Interviewer: What surface does this minibinder cover on its target, a Phytophthora pectinesterase?

The target sequence is MSYAANQVTITQAKAQKDIPASIIKNRNDLTTMLLLKSDNVKVYNLNVANTAGNVGQAIAAKADGANMGFYACKFLGYQDTLYANKGPNLYAKSYISGAVDFVFGQYAKAWFESCDIVSVGKGCIAANGRDSPANPSEFVFNNARVSGTGGAGTAYLGRPWKPYSRVIWQNSGFSKVINPEGWQKWNGDNNVPNVYFKEYNNRGAGAITTKRVGFSGRLTKHVPITEILGANYKTQWWVDTRYL

The starting binder is MIDLEGLDVRINVIDINGQYKIPEENIKGKKEIEIYAVQVTENTFLVVIKYKDQVEIIQLTKEELEKLR

Predicted complex (target, then binder):
């Protein structure tokens, strides 16, 4: 149940700058290597890459449907690697790499279970786009291992793409790659009173919270997986409990 | 790019070890199950299995794929 056994990589090198200027809608989708718009999908042992580099938005995979499970996969990119846009969805025992907003989306309930998260340049991991109290979106990273290649403090846990952004990191290990401030504002925007950025029971050099930005916080208990996947998640076809 | 009928799944396969383009293959004889396989290496296949509204995308060896036929 490891992505180390994977032998298949699907890849392209396409960024928004490579899309003809005459195409003005859905330009991100056109950069996407694996675009999933249907519900009820399982993906096992697949590496998905966008190799365009540090040249703007370039998506490896987009999960634009509900009831999806990704098991022992790799998602490789730089900016906007994994577009987790709808849910509920589960990403388990998977490798996710990038630098800038490399896990992002607007409407997903997404649970990331025991993933290896690797920063390859300066930037934020999560860019959750929850835009209102009615939007159910929430990213929960549970039992993650966070590392990176860019040196101490080069990565942040997230920044709020929209004013109600909701991201939780829990039971996870953070290397020194995580900046002591932990999180950033969205391009300096001070509209943070409704941002919900929380940490719980994290460990490692990057998990020290004494210098965290003031709009973030700590929880006193973990977020249960049932909040994201529902009370009956263990019986759902798309949920493979062997990876939990 | 694989565009599976009735399913909005798009797979751009530009380079698989520099050797293969995508062939599409559907195994007939099994009702309600559609199986599409793309050879990735000599012994490795990317396989898409569609059953009703459910889709599985997996990696199979040549031997494992033959058992599905």

Designer: It covers several strands and their adjoining loops. Binder strand 2 and its flanking loops form backbone hydrogen bonds with target Met33, Leu35 and Lys37, while strand 5 pairs with target Asn40, Lys42 and Tyr44. All structures and binding effects here are computed predictions, not laboratory measurements.

Interviewer: How does the first trial, the binder substitution V40L, fare?

Designer: Val40, in strand 3, rests against target Val8. Leucine comes out far behind the start in the prediction, with no reliable placement of the binder. The site may lack room for a longer side chain.

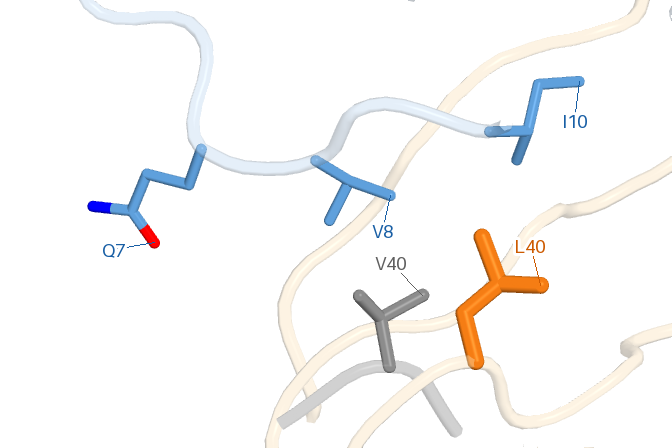
V40L is shown near target Gln7, Val8 and Ile10, with the old side chain gray, the new one orange and target residues blue. These views use one predicted model apiece and draw its polar contacts as dashes; the text goes by what most predictions agree on, which may be fewer bonds.

Interviewer: What about L46I, in strand 4?

Designer: Binder Leu46 touches the target's own Leu46. The substitution is computed to be unfavorable. Isoleucine keeps that contact and adds target Ile10, so the contacts don't explain the setback.

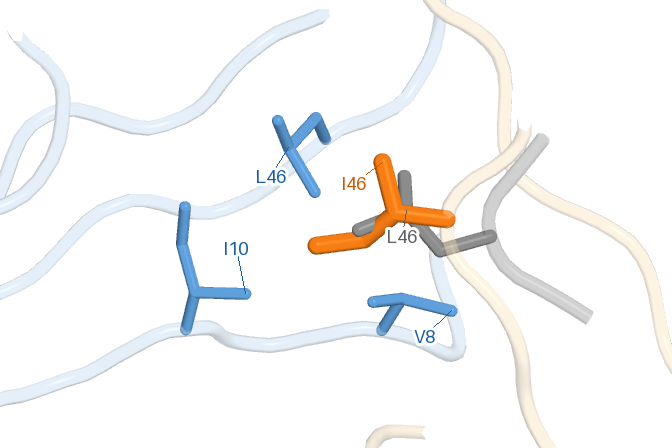
L46I is shown with target Val8, Ile10 and Leu46.

Interviewer: And D8W?

Designer: Loop residue Asp8 lies against target Lys37 and shares a backbone hydrogen bond with it. Tryptophan comes out level in the prediction and isn't kept. It only grazes target Leu35 and Leu36, but binder Ile11 gains contact with target Met33, perhaps compensating.

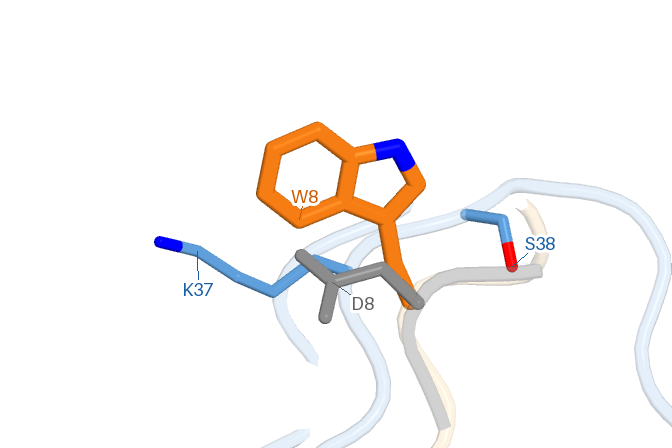
D8W is shown with target Lys37 and Ser38.

Interviewer: What does D15A do?

Designer: Asp15, in a loop, brushes target Thr9 and Thr11. Predicted affinity is essentially unchanged, so the start remains the current lead. Alanine makes no lasting contact, suggesting a peripheral position.

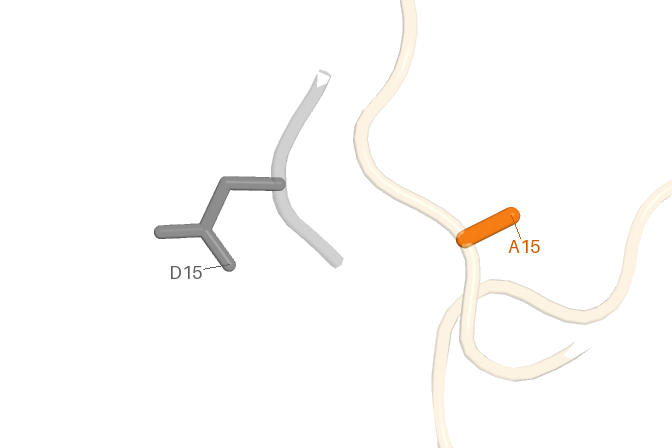
D15A is shown with the old binder laid onto the new pose and no target residue close enough to draw.

Interviewer: How about V40L+Q54K?

Designer: Val40 meets target Val8, while Gln54, in strand 5, leans on and hydrogen-bonds to target Trp237. The pair is predicted to destabilize the complex greatly, leaving its arrangement uncertain. V40L alone does likewise, so lysine's effect is unknown.

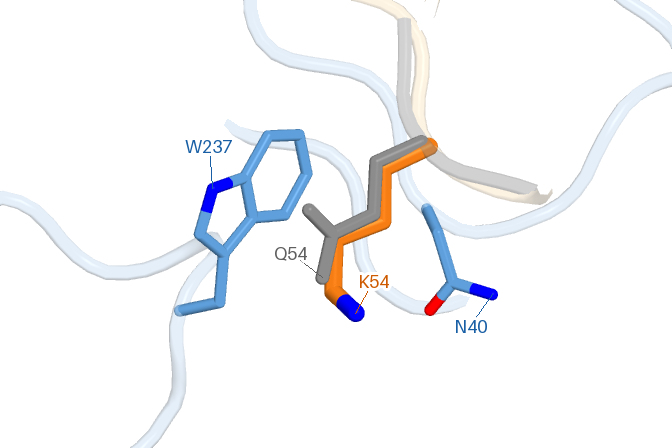
Q54K is shown with target Asn40 and Trp237.

Interviewer: And E56Y, on the same strand?

Designer: Glu56 lies against target Lys42 and Tyr44. Tyrosine is expected to reduce affinity sharply. No dependable pose emerges, possibly because the target lysine favors a negative neighbor.

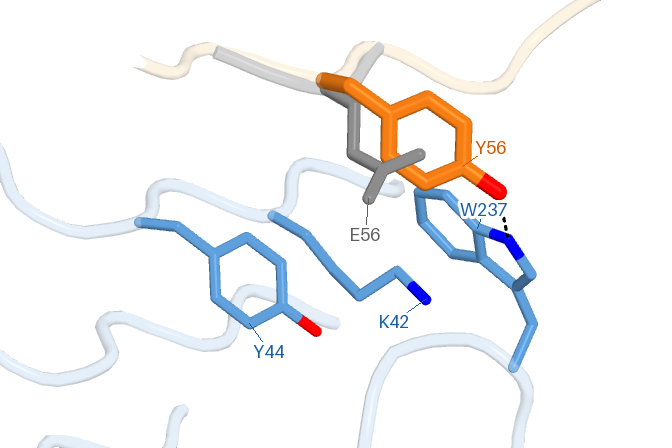
E56Y is shown with target Lys42, Tyr44 and Trp237.

Interviewer: What happens with Q54I?

Designer: This replaces only the glutamine touching target Trp237. It is computed to be highly unfavorable, and the binder finds no convincing position. A branched, nonpolar side chain may fit there less well than flexible, polar glutamine.

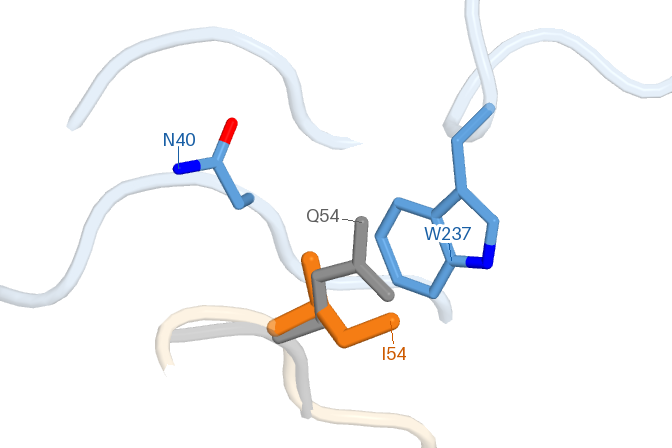
Q54I is shown with target Asn40 and Trp237.

Interviewer: And E56I?

Designer: The glutamate beside target Lys42 and Tyr44 is replaced again, and the design comes out far behind in the prediction, without a trustworthy pose. Aromatic and aliphatic replacements fare alike, which points to the lost charge.

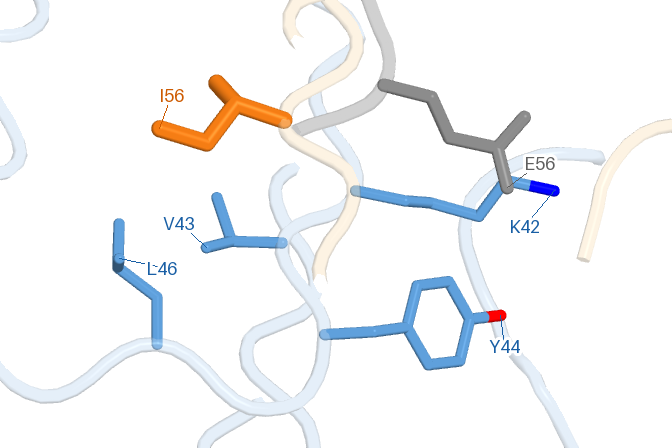
E56I is shown with target Lys42, Val43, Tyr44 and Leu46.

Interviewer: What of D53E+I57R?

Designer: Loop residue Asp53 hydrogen-bonds to target Asn40. Ile57, in strand 5, pairs with the backbone of target Lys42 and Tyr44 and touches Val43. The combination is predicted to be strongly destabilizing, with no clear docking. Burying arginine's charge could be responsible, though neither substitution is isolated.

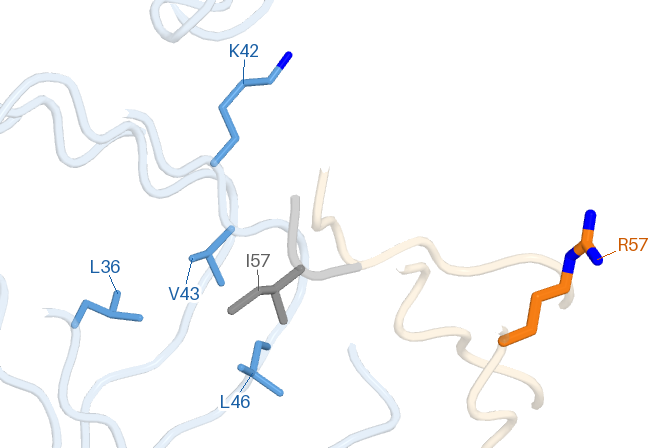
I57R is shown laid onto the earlier design's pose, with target Leu36, Lys42, Val43 and Leu46.

Interviewer: How does D3E+I58M fare?

Designer: Asp3, in strand 1, has no persistent target contact, and Ile58, in strand 5, sits against target Tyr44. The pair comes out ahead in the prediction and becomes the current lead. Glu3 remains unengaged and Met58 only skims Tyr44. Binder Glu56 trades target Tyr44 for Trp237, and the two Leu46 residues lose contact. None of this clearly explains the gain or credits either substitution.

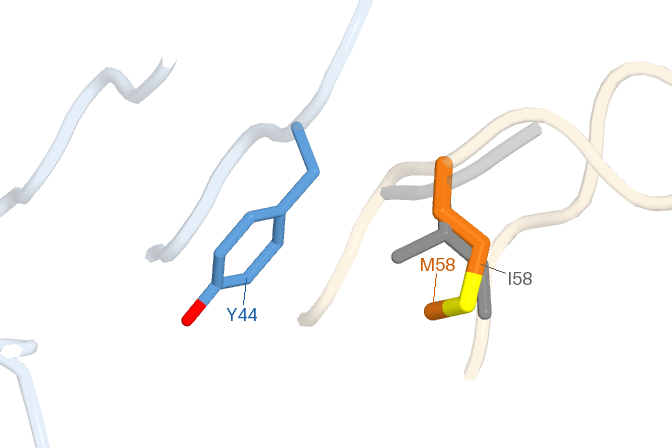
I58M is shown with target Tyr44.

Interviewer: From there, what about T44Q+M58V?

Designer: Thr44, in strand 4, hydrogen-bonds to target Gln7, while Met58 skims target Tyr44. The pair is expected to reduce affinity. Gln44 touches Gln7 without that bond, and Val58 settles against Tyr44. Binder Glu56 also loses a salt bridge to target Lys42, so lost polar interactions may be the cost.

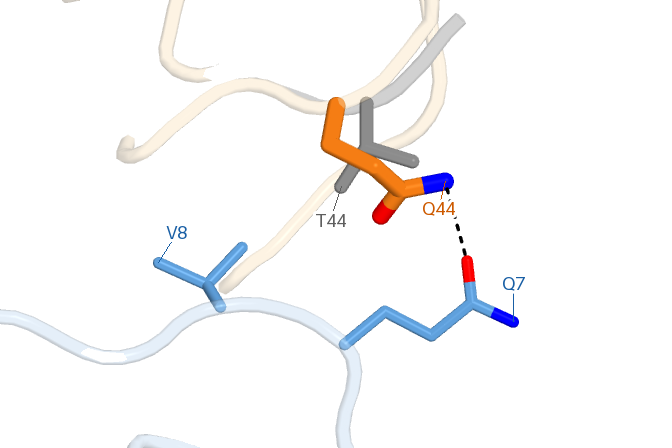
T44Q is shown with target Gln7 and Val8.

Interviewer: And F45W+I57F?

Designer: Phe45, in strand 4, grazes target Val8, and Ile57 touches target Val43. Together the substitutions are computed to be unfavorable. Trp45 still only grazes, while Phe57 keeps the backbone bonds and adds target Leu34, Leu36 and Val41. Binder Val55 loses its contact with Val41, hinting at crowding, though either substitution could contribute.

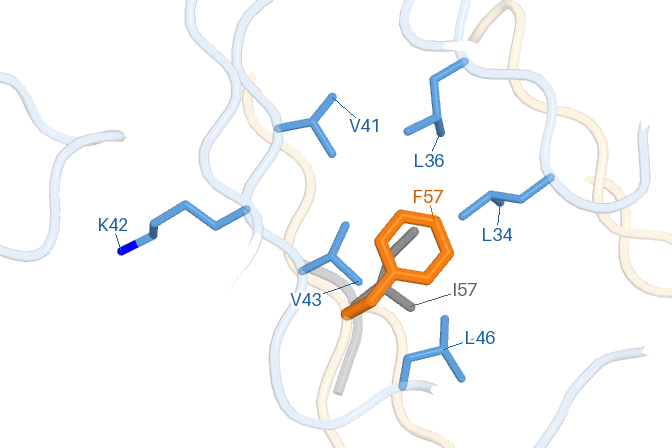
I57F is shown with target residues including Leu34, Leu36, Val41 and Val43.

Interviewer: What does V55E do?

Designer: Val55, in strand 5, bonds to the backbone of target Asn40 and Lys42 and nestles against Val41. Glutamate is predicted to destabilize the complex severely, and no credible pose remains. A charge probably suits this nonpolar spot poorly.

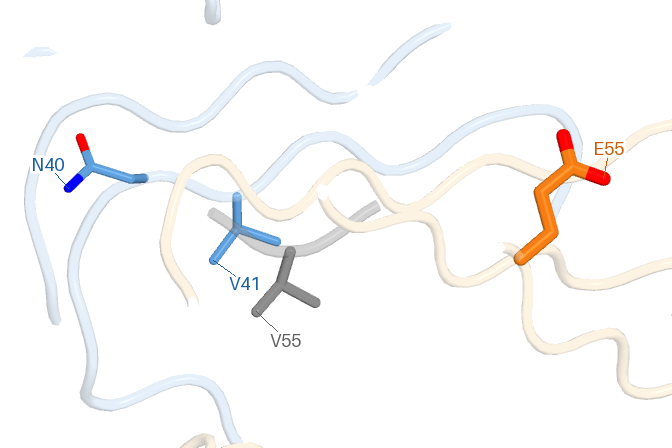
V55E is shown laid onto the earlier design's pose, with target Asn40 and Val41.

Interviewer: How about L46Y+Q54W?

Designer: In the current lead, binder Leu46 touches target Val8, and Gln54 bonds to target Trp237. The variant comes out far behind in the prediction, its placement unresolved. Either aromatic side chain might be too bulky.

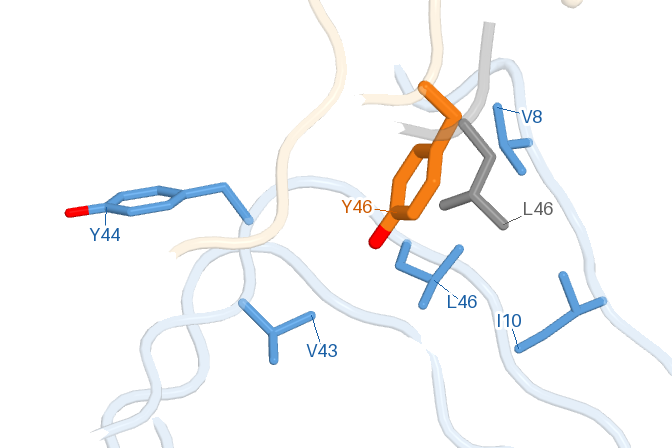
L46Y is shown with target Val8, Ile10, Val43, Tyr44 and Leu46.

Interviewer: And N12F?

Designer: Loop residue Asn12 hydrogen-bonds to the backbone of target Thr32 and Met33. Phenylalanine is expected to reduce affinity. It finds no stable partner, the binder shifts, and binder Leu7 and Asp8 lose target Ser38 and Lys37. The small polar residue seems to anchor this edge.

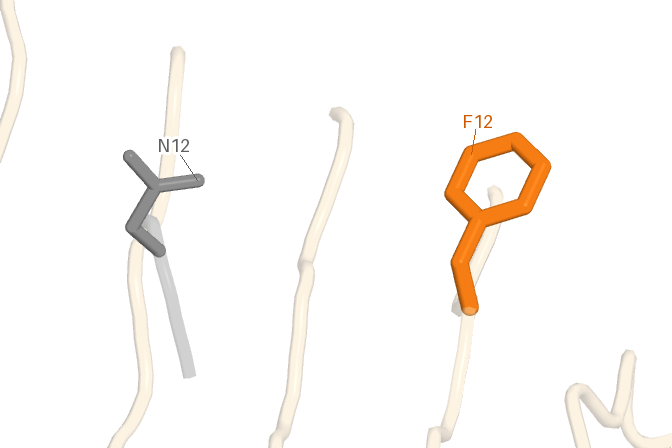
N12F is shown with the old binder laid onto the new pose and no target residue near enough to draw.

Interviewer: What about R10K+D53F?

Designer: Arg10, in strand 2, pairs with target Leu35, and Asp53 bonds to target Asn40. The combination is computed to be unfavorable. Lys10 preserves its contacts, whereas Phe53 bonds to Asn40 through its backbone. Binder Gln54 loses its bond to target Trp237, and Val55 loses target Val41. That suggests a disturbance around position 53, without isolating it.

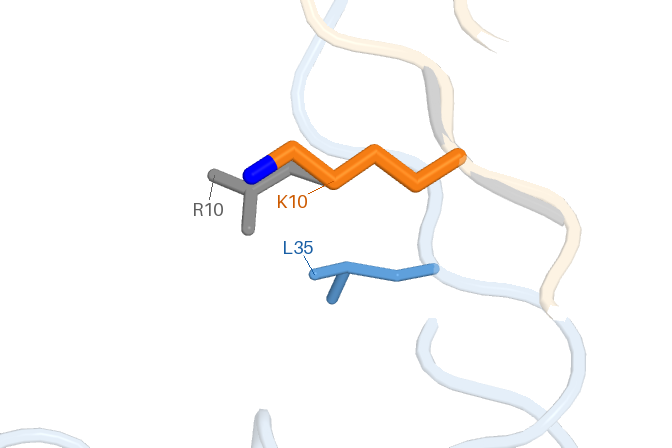
R10K is shown with target Leu35.

Interviewer: How does Q54V+V55L fare?

Designer: Gln54 meets target Trp237, and Val55 meets target Val41. The pair is expected to reduce affinity greatly. Val54 touches target Asn40 and Trp237 without a hydrogen bond, and Leu55 retains valine's contacts. These modest differences hardly explain the size, though Q54I also suggests that position 54 dislikes branched, nonpolar residues.

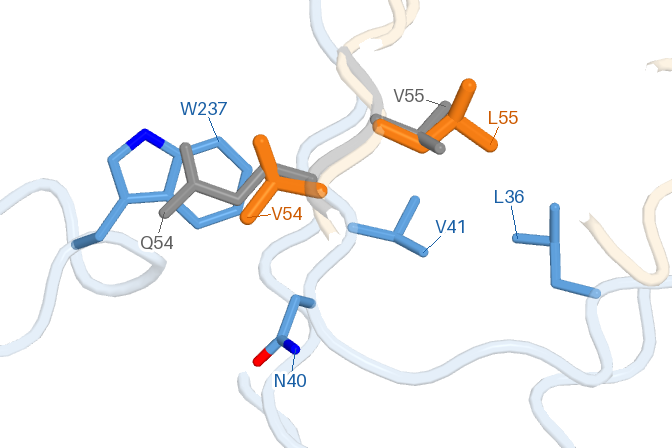
Q54V+V55L is shown with target Leu36, Asn40, Val41 and Trp237.

Interviewer: And I14P?

Designer: Ile14, in a loop, rests against target Gln12. Proline is predicted to stabilize the complex and joins the current lead. It has no sustained target contact, and hydrogen bonds from binder Gln54 to target Trp237 and binder Gln59 to target Val8 disappear. The contacts don't explain the gain, but proline may stiffen the loop.

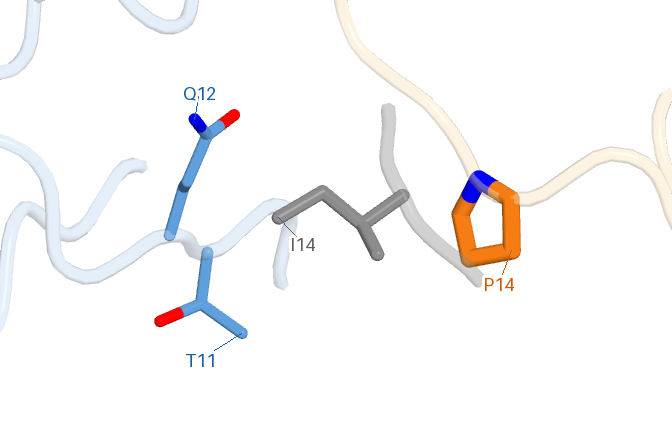
I14P is shown with target Thr11 and Gln12.

Interviewer: Which design is best overall?

Designer: The one carrying D3E+I14P+I58M, which comes out far ahead of the start in the prediction and has a confidently modelled interface.

Its sequence is MIELEGLDVRINVPDINGQYKIPEENIKGKKEIEIYAVQVTENTFLVVIKYKDQVEIMQLTKEELEKLR

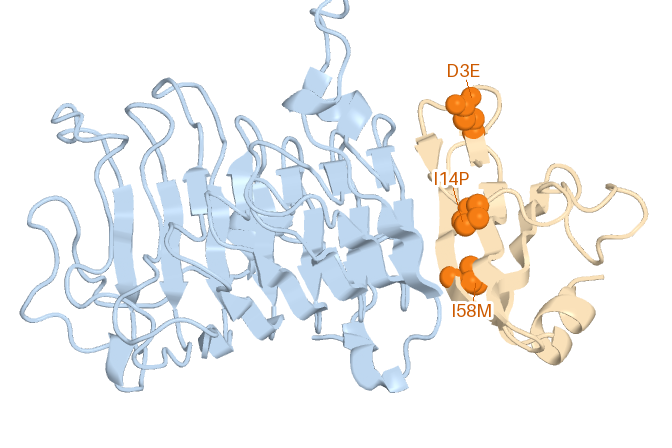
The final complex is shown with the target pale blue, the binder pale orange and side chains differing from the start as orange spheres.

Interviewer: What does this target want from a binder?

Designer: The predictions favor backbone pairing along binder residues 8 to 12 and 55 to 57, supported by modestly sized hydrophobic side chains. Val9 and Ile11 cover target Leu36 and Leu34, Val40 and Leu46 meet target Val8, and Val55 and Ile57 meet target Val41 and Val43.

Around these, they favor polar residues: Asn12 by target Met33, Thr44 and Gln59 by target Gln7, Asp53 by target Asn40, Gln54 against target Trp237, even without its hydrogen bond, and negatively charged Glu56 beside target Lys42.

They disfavor enlarging binder Val40, charging Val55, making Asn12 aromatic, or giving Gln54 or Glu56 hydrophobic replacements. Bulk or charge at position 57 also looks risky, though only paired substitutions suggest it. The predicted gains come from changes at the margins that leave these central residues in place.